The surface our binder covers is a set of helices on the RNA polymerase sigma-70 factor from Paenibacillus. It mixes aromatic and aliphatic side chains with polar and charged ones, many of them acidic.

Here is the target: MDEKEWTVHARHGDELAFNQLVSLHKRKLYSIAYSYLRNEADALEALQDSVCKAWLKKATLKDRDAFLPWITRILINGCIDELKRKQRVLPQSHAAYEGTHEMMSIYRMDLEIALARLKPKYRHVLTLKYYHDMTLPDIAKILDRPEGTIKTWLHQALKQVRKQINKGGEQYYGASGKLPASRN

And here is the starting binder, a nanobody, numbered sequentially along its chain: EVQLVESGGGLVQPGGSLRLSCAASGFTSDILVLSWVRQAPGKGLEWVATILTFVPFTDYVDSVKGRFTISRDNAKKSLYLQMNSLRAEDTAVYYCAAAKSRRSRRNLYRDYRGQGTLVTVSS

Co-folded model of the target and the binder:
């Protein structure tokens, strides 16, 4: 049974088909929710809420190739609404202020810091493309934009991440071991 | 009219098991969430477990993970809670609850709730 056939049945209220589609993508959807909410309980709640919303809106899924981008859009909107309610734009702030172990933890989080400083449109594109390995056509459907716009946003987003990583490197001064001490 | 009737409560020793049942009737198609909540003596209501009515997604409060299992039988229109490795702190009146949509855990019982069944875990 292929995903397109399940999508047609699920659109018409077939619970078994809908369950198959959700089960097929559940791990990726959870990972996306976690990348936004950075809390296991919140991510699971957002996922379950999004599955409920998707079930109620199943008749609106007209493109049988589009289940994943369609439900992902519902999920991302739910995650963004939750972040606005909690005002958690940067949920994984730097916690390192102790010995060298904490400095190594900071370096593992450099990309997350750079992502958090991006405009939302750029952060969404990078997260979906590189953390979740989505195709440009799917990202275009998720964000409701032409694929060419997504390509441009991806390019600009990568540019800004490189700029912020280089700027952050200049701010480290001798103690990090990751960057030269004489950076400025 | 939505009706929820719990059964299966009783007295059990620590480490024992008990299976609660909830007979459900009168559901409309917009009832999407089934839950168990409990109220210990002198305490407020505590959410225990949730299952969605159209997919087998479940969630549990941390204190019961690995010990309790929520399930449903669509043909019998029943909701169940299998409780294993029971502890004294599990003593409570257990309620079956239903909701039209996913809500915060403290609001899952505002739409519909049964009369409850008492579970006592005691030596």
């Amino acid at each position: 049974m292929d995903e397109k056939e399940w999508t047609v049945h699920a659109r018409h209220g077939d619970e078994l088909a809908f369950n198959q589609l959700v089960s097929l993508h559940k791990r990726k959807l959870y990972s996306i929710a976690y990348s936004y909410l950075r809390n296991e309980a919140d991510a699971l709640e957002a996922l379950q809420d999004s599955v409920c919303k998707a079930w109620l809106k199943k008749a609106t899924l007209k493109d049988r190739d589009a289940f994943l981008p369609w439900i992902t859009r519902i999920l991302i909107n739910g995650c963004i609404d939750e972040l606005k309610r909690k005002q958690r734009v940067l949920p994984q702030s730097h916690a390192a202020y102790e010995g060298t172990h904490e400095m190594m933890s900071i370096y593992r989080m450099d990309l997350e810091i750079a992502l958090a400083r991006l405009k939302p449109k750029y952060r969404h594109v990078l997260t979906l493309k590189y953390y979740h390995d989505m195709t440009l056509p799917d990202i275009a459907k998720i964000l409701d934009r032409p694929e060419g716009t997504i390509k441009t946003w991806l390019h600009q987003a990568l540019k800004q991440v490189r700029k912020q990583i280089n700027k952050g490197g200049e701010q480290y001064y001798g103690a990090s071991g990751k960057l030269p001490a004489s950076r400025n | 009219e939505v009706q929820l009737v719990e059964s299966g409560g009783g007295l059990v020793q620590p480490g024992g098991s008990l299976r609660l049942s909830c007979a459900a009737s009168g559901f409309t198609s917009d009832i999407l969430v089934l839950s168990w909540v409990r109220q210990a003596p002198g305490k407020g209501l505590e959410w225990v477990a949730t299952i969605l009515t159209f997919v087998p997604f479940t969630d549990y409060v941390d204190s019961v993970k690995g010990r309790f299992t929520i399930s449903r039988d669509n043909a019998k229109k029943s909701l169940y809670l299998q409780m294993n490795s029971l502890r004294a702190e599990d003593t409570a009146v257990y309620y079956c609850a239903a909701a039209k949509s996913r809500r915060s855990r403290r609001n899952l019982y505002r739409d519909y709730r049964g009369q409850g069944t008492l579970v006592t875990v005691s030596s």

Every structure and outcome here is computed, with an interface score from a predicted complex standing in for an experiment. Each candidate is made from the working design, the best so far, and compared with it.

We begin in the binder's CDR2, with L to D at position 52 and T to R at position 53. L52 rests against target V51 and C52, while T53 has no consistent partner. Computed binding goes down, and the binder cannot be placed reliably. A charge against a nonpolar patch is a likely cost, though either replacement could be responsible.

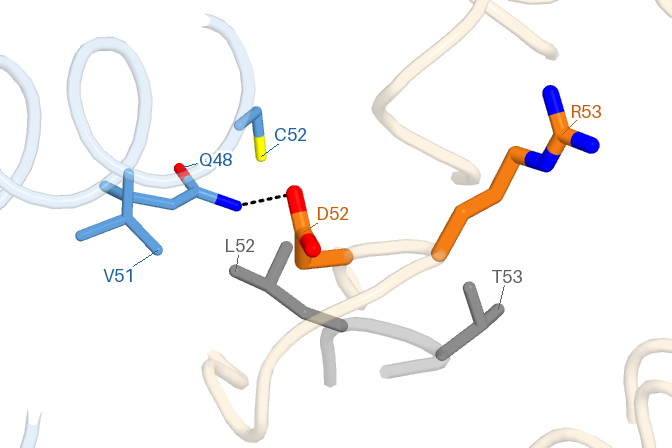
L to D at position 52 and T to R at position 53, with old side chains gray, new ones orange, and target Q48, V51 and C52 blue. Dashes in these pictures mark polar contacts in a single prediction; a bond that most other predictions lack is treated as absent in the text.

Next is F to E at position 54, where the ring touches target E15, F18, V51, C52 and W55. This candidate is inferior by the score, and its placement is uncertain. Glutamate probably gives up the hydrophobic packing while bringing a negative charge toward E15.

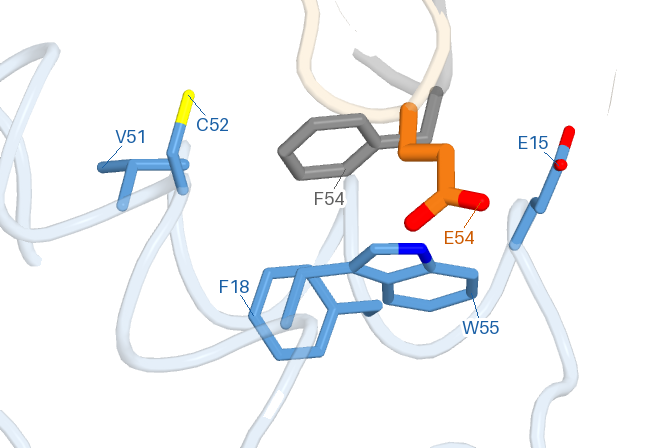
F to E at position 54, laid onto the working design's pose, with target E15, F18, V51, C52 and W55.

Now take V to Q at position 55 with R to K at position 103, in CDR3. V55 lies against target N19, and R103 grazes target E45. The pair is expected to reduce affinity. No dependable arrangement emerges, so the contacts cannot tell us why.

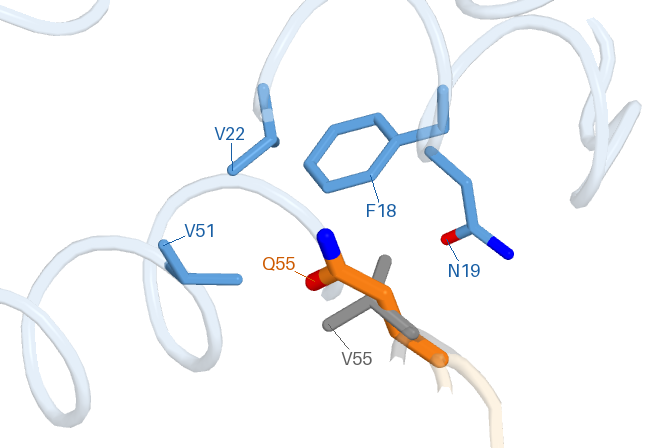
V to Q at position 55, near target F18, N19, V22 and V51.

S to L at position 104 changes a serine that only brushes target E45. The modelled interface deteriorates, leaving the binder's position in doubt. Leucine may be poorly suited to such charged surroundings.

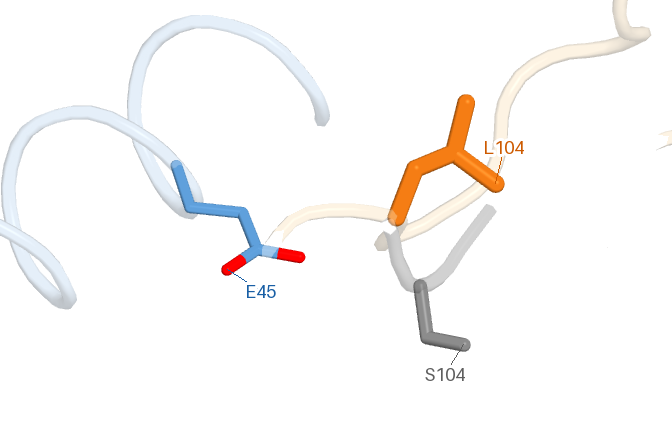
S to L at position 104, beside target E45.

Still from the starting sequence, we try T to V at position 58 and S to R at position 104. T58 makes a backbone hydrogen bond to target Q48, and S104 skims E45. Computed binding is about level, so neither replacement is kept. V58 hardly reaches Q48, while R104 forms a salt bridge with target E82 but sits near the positive R85. Gains and losses plausibly cancel.

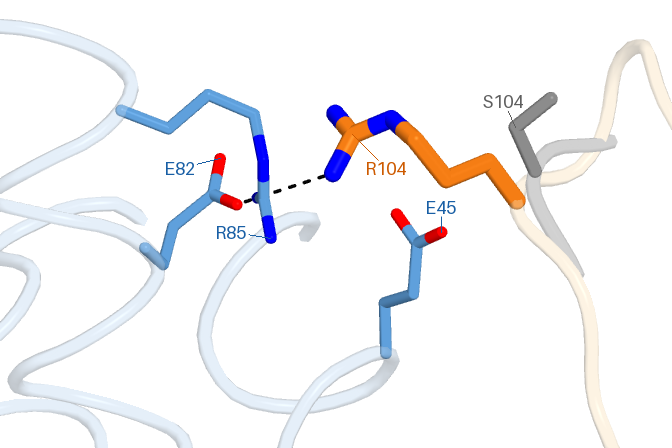
S to R at position 104, with target E45, E82 and R85.

Consider F to P at position 54 with R to A at position 102. F54 sits among target F18, W55 and their neighbours, and R102 hydrogen bonds to target Q48. By the score, the result is inferior, with no trustworthy placement. I suspect the loss of the aromatic ring, but this pair does not separate the two effects.

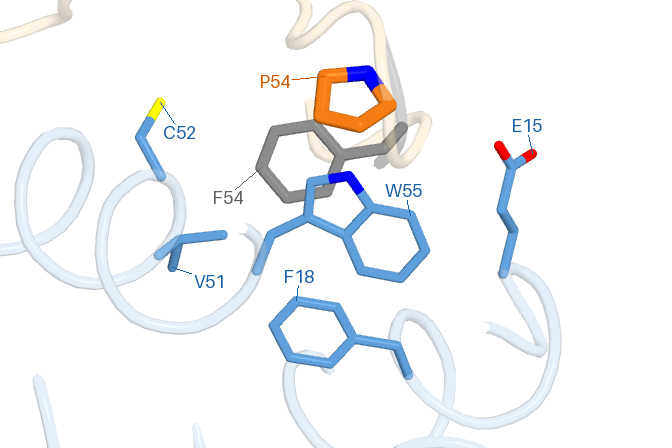
F to P at position 54, facing target E15, F18, V51, C52 and W55.

What about L to W at position 52, the leucine against target V51 and C52? Predicted affinity falls, and the complex is poorly defined. Tryptophan is hydrophobic too, so its bulk is the likely problem.

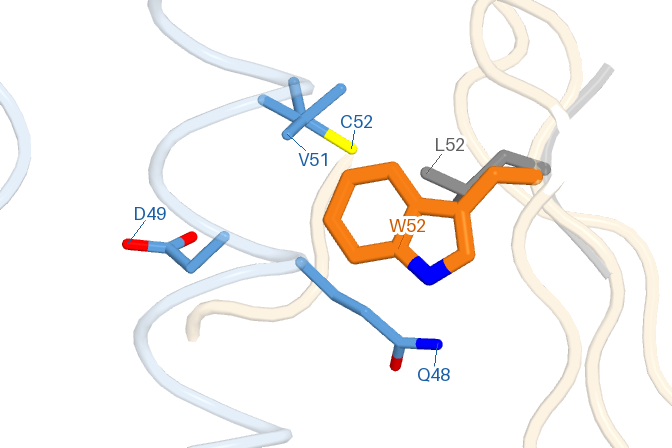
L to W at position 52, overlaid on the working design's pose, with target Q48, D49, V51 and C52.

The next candidate combines R to A at position 102 with Y to S at position 109. R102 has its hydrogen bond to target Q48, and Y109 makes no lasting contact. The modelled interface improves greatly, and this becomes the working design. A102 nestles against target Q48 and D49, while S109 still has no regular partner. Elsewhere in the binder, F57 gains a backbone hydrogen bond to Q48, S101 hydrogen bonds to D49, and R103 leans on D49. A small residue at 102 may let the loop settle closer, although an indirect contribution from S109 remains possible.

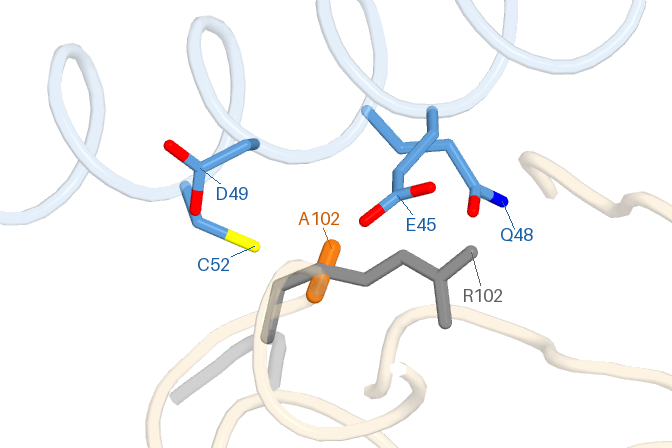
R to A at position 102, with target E45, Q48, D49 and C52.

From there, we make T to S at position 50 and A to I at position 102. T50 lightly touches target Q48, and A102 lies against Q48 and D49. Computed binding drops sharply, and the binder has no reliable position. Branched isoleucine could crowd a space that suits alanine, though serine may share the blame.

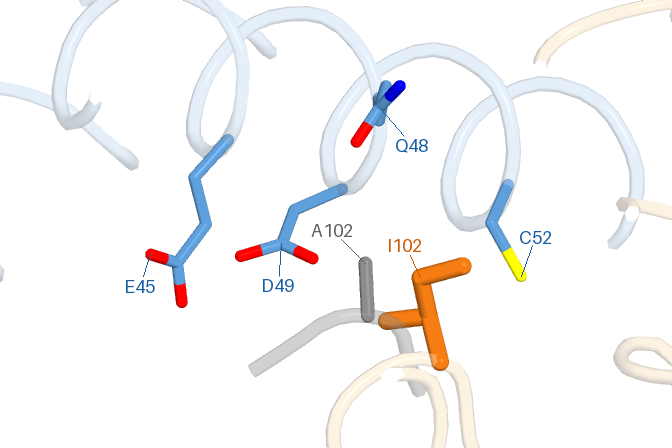
A to I at position 102, with target E45, Q48, D49 and C52.

Another pairing is T to Q at position 50 and L to Y at position 52. The threonine grazes target Q48, and the leucine meets V51 and C52. This candidate is far inferior by the score, and its contacts cannot be read with confidence. Both side chains grow, so crowding is a reasonable guess.

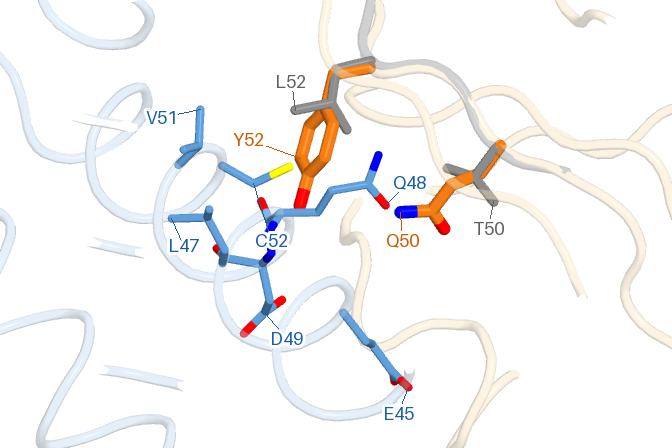
T to Q at position 50 and L to Y at position 52, laid onto the working design's pose near target Q48, V51 and C52.

Now we have F to M at position 57 and S to G at position 104. F57 contacts target K26, L47, Q48 and V51, with its backbone bonded to Q48, while S104 currently has no stable partner. Computed binding goes up, and both replacements are carried forward. M57 preserves those contacts, and backbone hydrogen bonds appear from G104 to target E45 and from R103 to target D49. Binder R106 loses a salt bridge with target E82, and R103 takes its place near the like-charged R85. Glycine's flexibility may help the loop fit, but the two replacements arrive together.

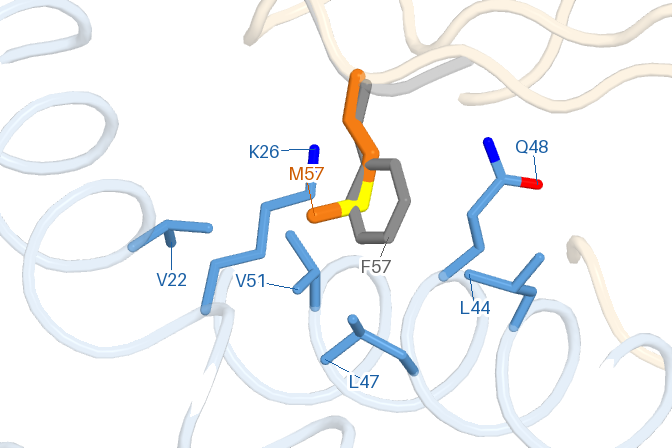
F to M at position 57, among target V22, K26, L44, L47, Q48 and V51.

V to I at position 55 adds one carbon to the residue touching target N19. The replacement is expected to enhance affinity, and it joins the working design. I55 reaches target F18 and V22 as well as N19, although M57 loses touch with target K26. The longer side chain probably covers this nonpolar patch more fully.

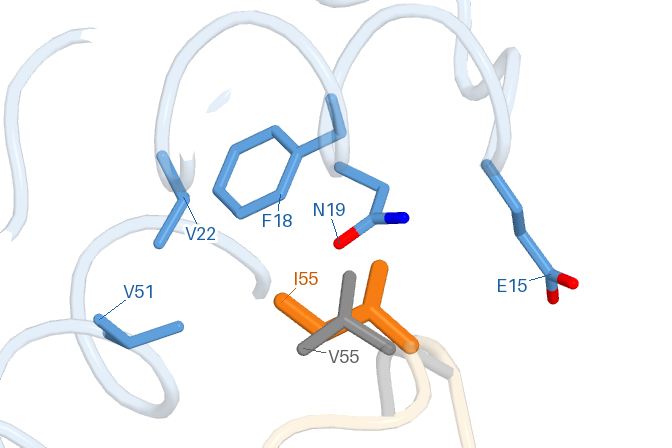
V to I at position 55, with target E15, F18, N19, V22 and V51.

Next come L to H at position 52 and F to Y at position 54. L52 now touches target Q48, V51 and C52, and F54 retains its partners, including F18 and W55. The modelled interface deteriorates badly, with no convincing placement. Both replacements put polar groups into a largely hydrophobic area, which may explain it.

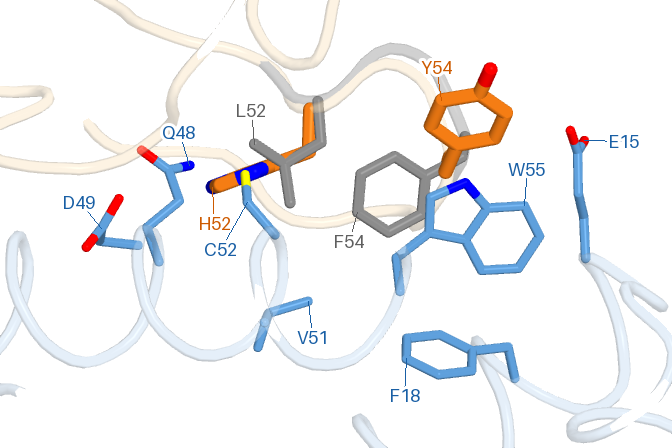
L to H at position 52 and F to Y at position 54, overlaid on the working design's pose near target F18, V51, C52 and W55.

Then we try F to W at position 54, exchanging the ring that meets target E15, F18, V51, C52 and W55. A large loss of affinity is predicted, and the binding geometry becomes uncertain. Being aromatic is apparently insufficient, perhaps because the larger ring does not fit.

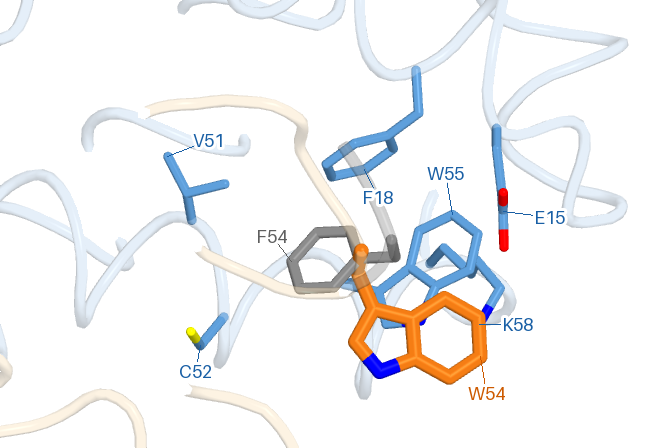
F to W at position 54, laid onto the working design's pose near target F18, V51, C52 and W55.

M to F at position 57 restores the earlier residue where methionine touches target L47, Q48 and V51. Computed binding is essentially unchanged, so methionine stays. Phenylalanine keeps those contacts and the backbone bond, and adds target V22 and K26 without evident benefit. This suggests that G104 supplies the gain seen when the two positions change together, although position 55 differs here.

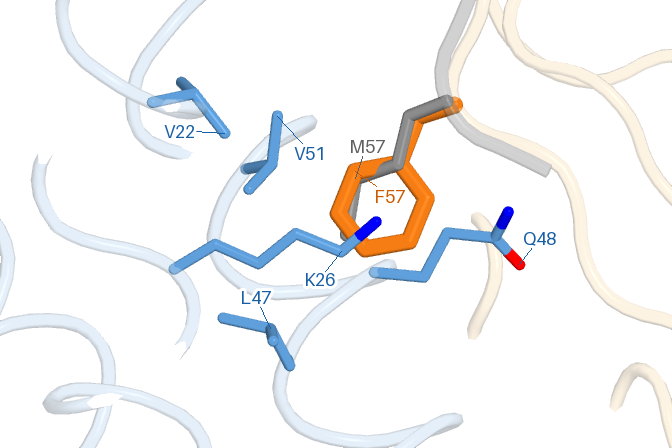
M to F at position 57, with target V22, K26, L47, Q48 and V51.

The best design overall therefore carries I55, M57, A102, G104 and S109. It is far superior to the start by the score, and its interface is predicted with confidence.

Its sequence is: EVQLVESGGGLVQPGGSLRLSCAASGFTSDILVLSWVRQAPGKGLEWVATILTFIPMTDYVDSVKGRFTISRDNAKKSLYLQMNSLRAEDTAVYYCAAAKSARGRRNLSRDYRGQGTLVTVSS

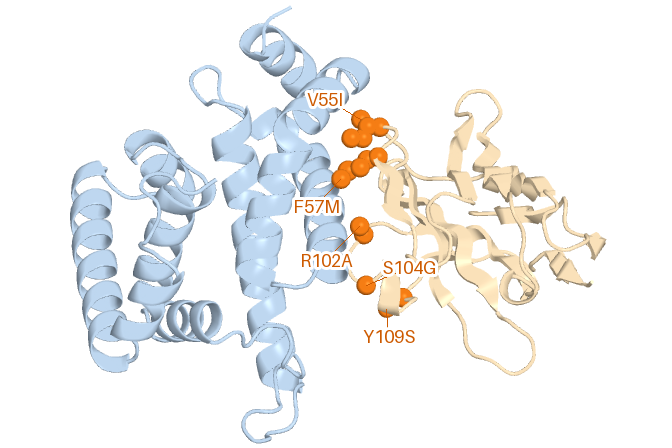
The whole final complex, with the target pale blue, the binder pale orange, and side chains that differ from the start as orange spheres.

So what does this target want from a binder? The predictions favor closely fitted hydrophobic side chains in CDR2: leucine at 52 against target V51 and C52, phenylalanine at 54 against F18 and W55, and isoleucine at 55 reaching F18 and V22. Position 57 accepts methionine or phenylalanine, each with a backbone bond to target Q48.

In CDR3, they favor designs with small residues, alanine at 102 and glycine at 104, whose backbones bond to target D49 and E45. Around them, binder R103 pairs with target E82, R106 with D42 and E45, and framework K65 with E40, though no candidate isolates those salt bridges.

The predictions argue against charge, added polarity or extra bulk at 52 and 54, and against leucine at 104. Proline at 54, glutamine at 55 and isoleucine at 102 also look risky, but like most of the polar replacements they are seen only in pairs.